Researcher: A phenylalanine on a beta strand, flanked by other hydrophobic side chains, marks this site on a RusA family crossover junction endodeoxyribonuclease from Microbacteriaceae.

The target sequence is: MTSITFRVDGVPVPQGSKKGFVVGKRAVLVDDNKDVLKPWRRKVAAASDIGHTFTGPVFVAAVFYMPRPLRPKFSLPGVKPDLDKLMRALGDGMTDGGLLADDSRIVSQFIHKRYASDSNPVGVRILVMEAGEES

The starting minibinder is: RSQAEEARDPEVQADFFLEFVEEVLPGSDFRLTRAEKRQLLRLARSLMRQSRGSDRRRLRRAYRLIRRR

Modeller: That is target F110, which binder F20, F30, L32 and E36 all touch. Every structure and effect on binding here is computed by a prediction model, not measured.

Researcher: What does Q13H do in the binder's second helix?

Modeller: Predicted affinity falls sharply. Q13 hydrogen-bonds to both the backbone and side chain of target S3, whereas with histidine the binder cannot be placed reliably. The rigid ring probably cannot reproduce the amide's bonding geometry.

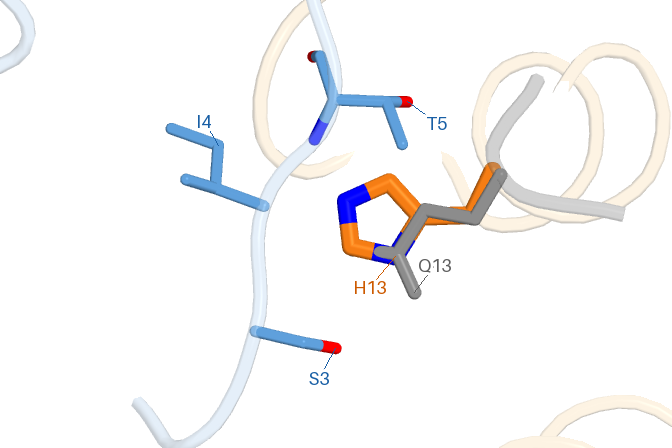
Q13H is shown with the old side chain in gray, the new one in orange and target S3, I4 and T5 in blue. These views use one predicted model apiece and draw its polar contacts as dashes; the description keeps to bonds found in a majority of the models.

Researcher: And F16Y, a turn along that helix?

Modeller: Predicted binding is greatly reduced. F16 lies against target T5, V63, R125, I126 and L127, and the tyrosine candidate has no dependable bound arrangement. This largely nonpolar patch may lack room or a partner for the hydroxyl.

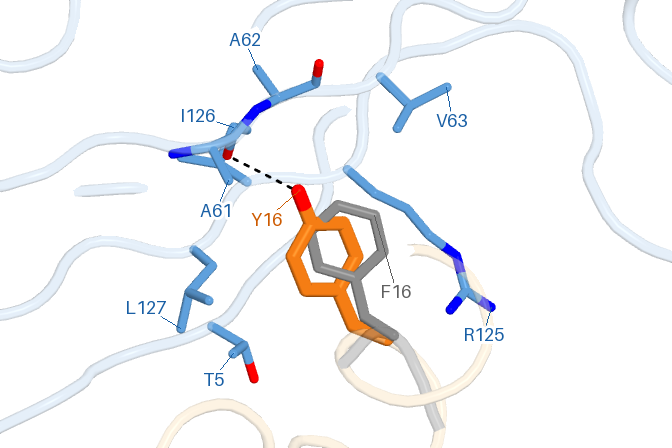
F16Y is shown among target T5, V63, R125, I126 and L127.

Researcher: What about Q39F in the third helix?

Modeller: It underperforms in silico. Q39 touches target M1 and A131 and hydrogen-bonds to the backbone of target E130. Phenylalanine keeps A131 and reaches target F59 and M129, but cannot make that bond. Binder F16 and F20 also lose contact with target T5 and A61, respectively, so the ring may disturb the wider fit.

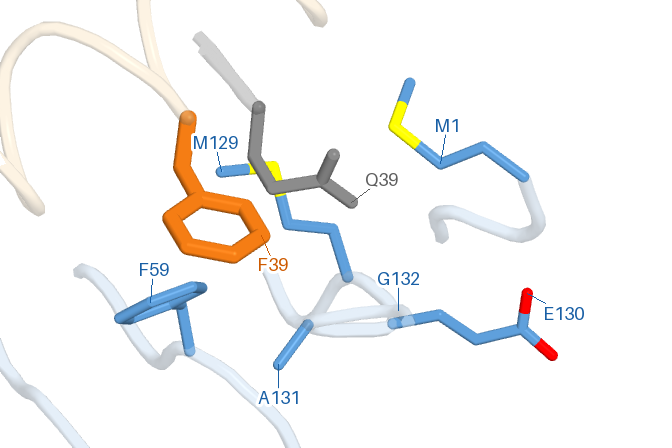
Q39F appears beside target M1, F59, M129, E130 and A131.

Researcher: How does F16D fare?

Modeller: The candidate is far less likely to bind, by the model, and finds no convincing placement. Aspartate presumably leaves the ring's space unfilled and brings charge close to hydrophobic target V63 and L127.

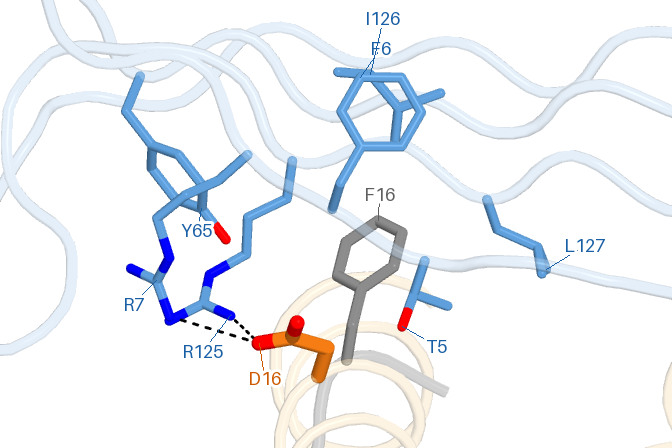
F16D is drawn with target T5, Y65, R125, I126 and L127.

Researcher: And F16E, with a longer side chain?

Modeller: The modelled interface deteriorates severely, again leaving the binder's position uncertain. Although target R125 is nearby, a possible salt bridge seems no substitute for aromatic packing.

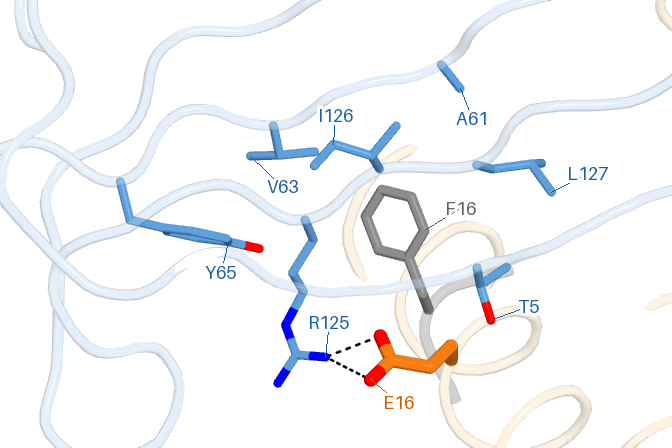
F16E is shown near target V63, Y65, R125 and L127.

Researcher: What happens with S46Q in the third helix?

Modeller: Predicted affinity rises, making this the current lead. Serine has no persistent target contact, while glutamine hydrogen-bonds to the backbone of target M1, probably thanks to its longer reach. Elsewhere, binder F30 gains contact with target H112, and binder R38 loses its salt bridge to target E134.

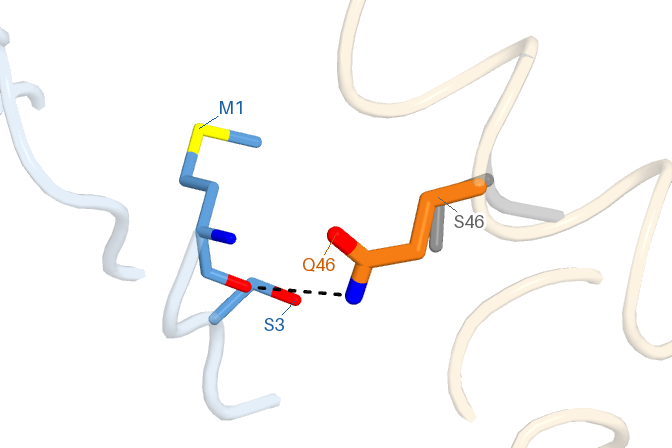
S46Q appears with target M1 and S3.

Researcher: With that carried forward, what does F16L do?

Modeller: Predicted affinity falls steeply, and no trustworthy complex emerges. Leucine is hydrophobic but smaller and branched, which suggests that the patch around target V63 and L127 needs phenylalanine's broad, flat shape.

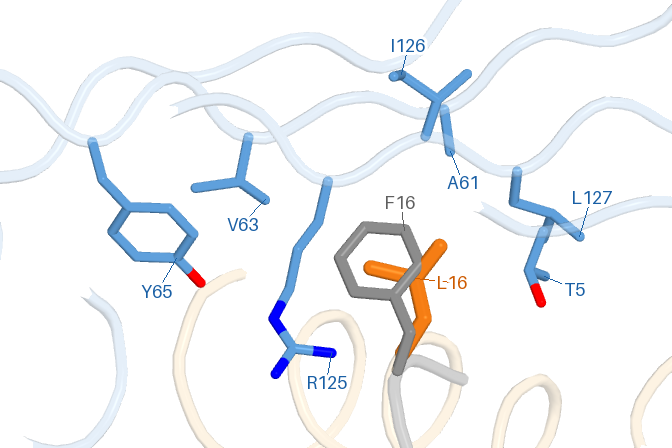
F16L is drawn among target T5, V63, R125 and L127.

Researcher: What about E19G in the second helix?

Modeller: Predicted binding is reduced. E19 hydrogen-bonds to target Y65 and N120 and forms salt bridges with target R114 and R125. Glycine keeps none of these, and it may also loosen the helix carrying binder F16.

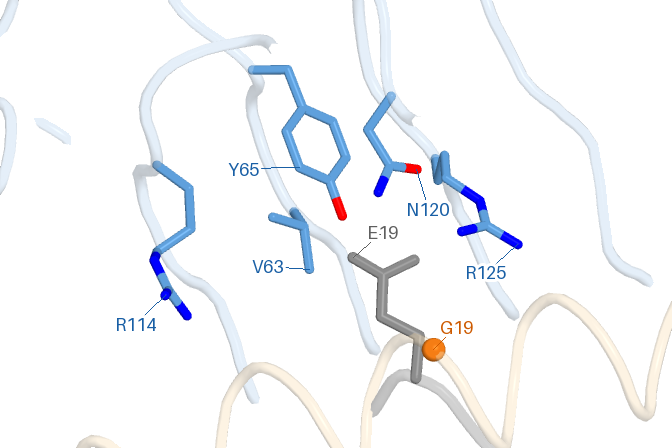
E19G is shown with target Y65, R114, N120 and R125.

Researcher: And E36V in the third helix?

Modeller: Predicted binding is essentially unchanged, so glutamate stays. E36 rests against target F59, S108 and F110 and hydrogen-bonds to S108, while valine touches only F59. Binder V24, L25 and S28 gain contact with target F110, perhaps compensating.

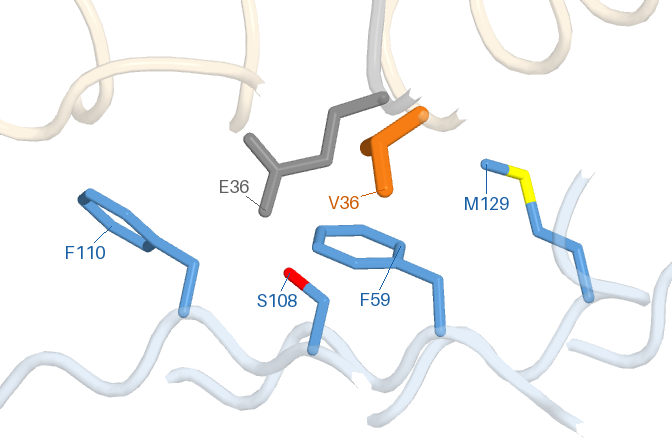
E36V appears beside target F59, S108 and F110.

Researcher: How about P26G, in the loop after the second helix?

Modeller: That candidate underperforms the current lead in silico. Neither residue holds a contact with the target, yet binder E19 loses its bonds to target Y65 and R114. Proline's rigidity may help position the neighbouring helix.

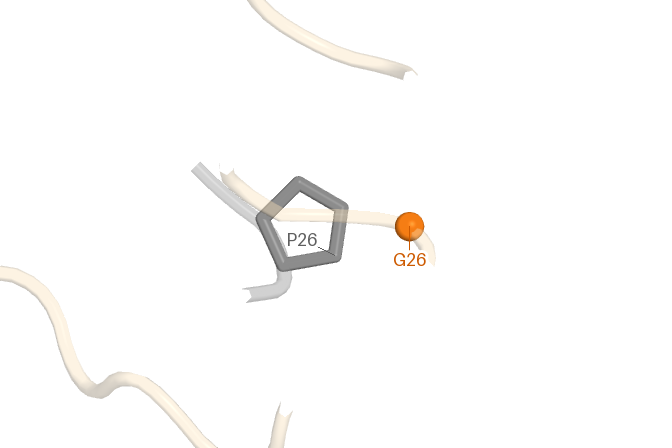
P26G is shown with no target residue close enough to draw.

Researcher: What does F20L do in the second helix?

Modeller: The modelled interface improves, and the mutation joins S46Q in the current lead. F20 touches target A61 and F110, while leucine touches target A61 and L127. A smaller, branched side chain may settle more easily against these strands, though the contacts alone don't establish why.

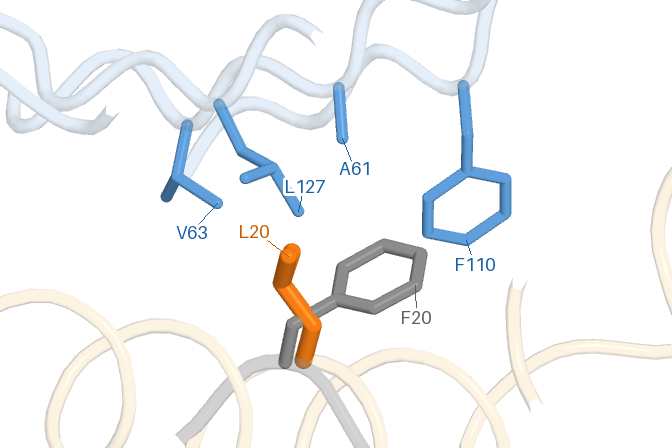
F20L is drawn with target A61, V63, F110 and L127.

Researcher: And A4L in the first helix?

Modeller: Predicted affinity holds about level, and alanine is kept. Both residues touch target I50, so the added bulk finds no new partner. Binder Q3 also loses hydrogen bonds to the backbone of target A46 and D49, at no evident net cost.

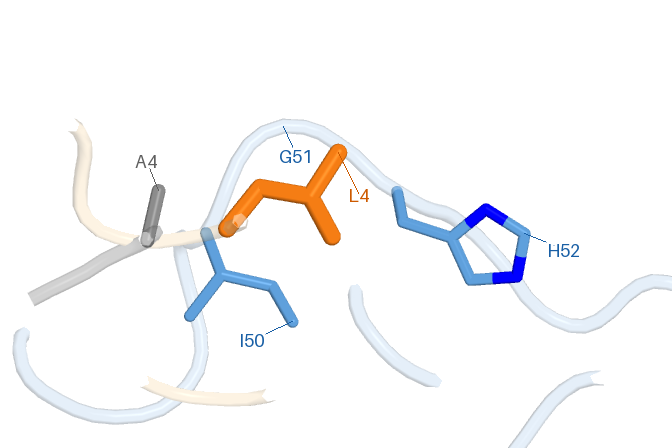
A4L appears near target I50, G51 and H52.

Researcher: What happens with Q39H?

Modeller: Predicted binding is improved, and this becomes the current lead. Histidine gives up the hydrogen bond to target E130's backbone, keeps target F59 and A131, and adds target M129. Phenylalanine has those same partners yet underperforms in the starting design, so histidine's smaller, more polar ring may fit better, or the intervening mutations may matter. Meanwhile, binder E19 loses its salt bridge to target R114 and gains a hydrogen bond to target N120.

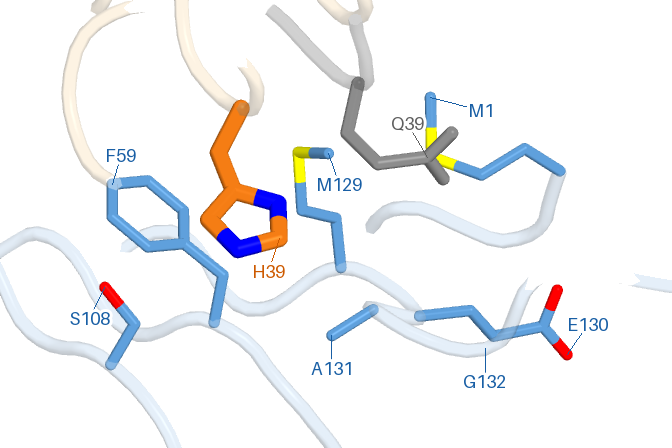
Q39H is shown beside target F59, M129, E130 and A131.

Researcher: How does V24E fare, late in the second helix?

Modeller: It performs about like the current lead in silico and is not adopted. Glutamate retains valine's contact with target H112 and adds a salt bridge to target R114. Binder E19 loses its hydrogen bond to target Y65, which may offset the gain.

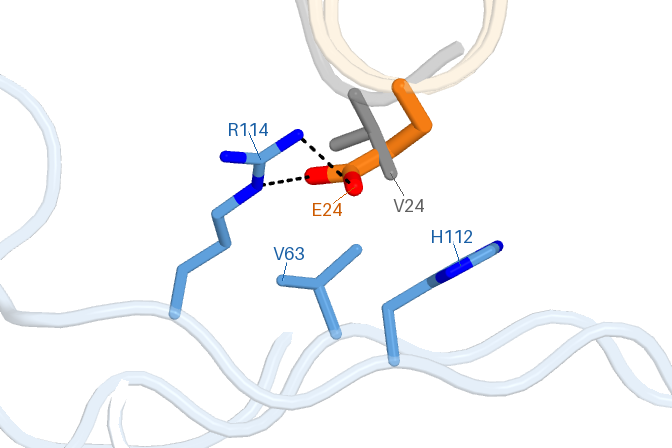
V24E is drawn with target V63, H112 and R114.

Researcher: And E23S next door?

Modeller: Predicted binding is much the same, so E23 remains. In the current lead it only grazes target R114, and serine makes no lasting contact, so there appears to be little to lose.

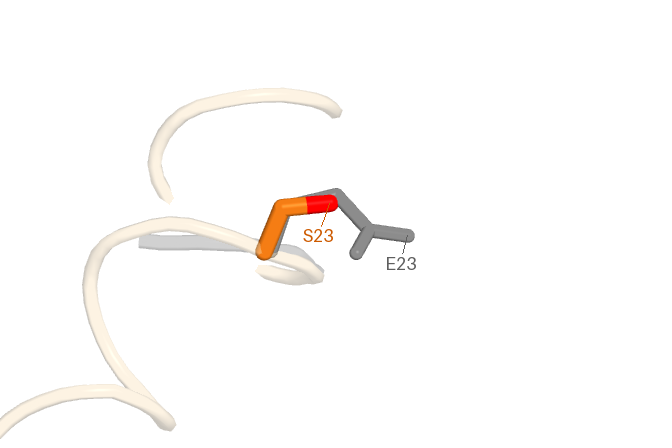
E23S is shown without target residues, as none lies near enough.

Researcher: What about R8H in the first helix?

Modeller: The candidate is about equally likely to bind, by the model, and arginine stays. A hydrogen bond to the backbone of target I50 gives way to packing against target I4, apparently an even trade.

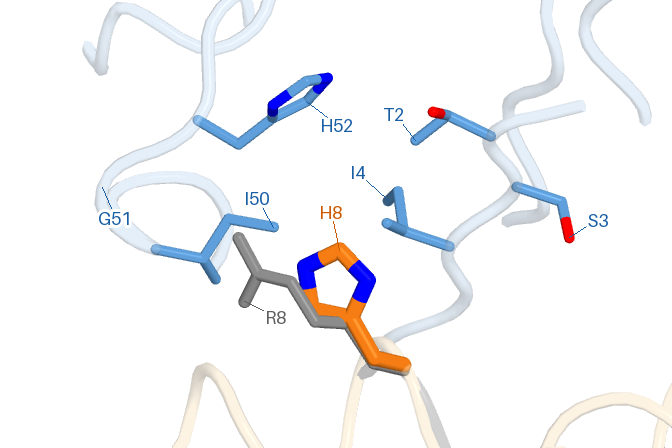
R8H appears with target S3, I4, I50 and G51.

Researcher: Which design is best overall?

Modeller: The one carrying F20L/Q39H/S46Q, which far outperforms the start in silico.

Its sequence is: RSQAEEARDPEVQADFFLELVEEVLPGSDFRLTRAEKRHLLRLARQLMRQSRGSDRRRLRRAYRLIRRR

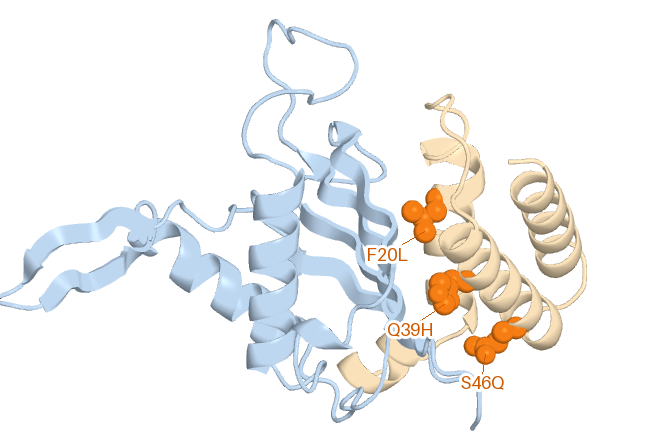
The whole final complex shows the target in pale blue, the binder in pale orange and the F20L/Q39H/S46Q side chains as orange spheres.

Researcher: So what does this target want from a binder?

Modeller: The predictions favor a hydrophobic centre laid across the target's strands, with polar contacts around it. On the binder, that means phenylalanine at 16 against target V63 and L127, leucine at 20, and nonpolar residues such as F30 and L32 around target F110. At the edges, they favor glutamines at 13 and 46 bonding to target S3 and M1, glutamate at 19 reaching target Y65 and N120, and histidine at 39 beside target F59 and M129.

Binder positions 4, 8, 23, 24 and 36 tolerate the mutations tried without clear benefit. The predictions argue most strongly against replacing F16, even with tyrosine or leucine, and against histidine at 13. They also disfavor glycine at 19 or 26 and, at least in the starting design, phenylalanine at 39.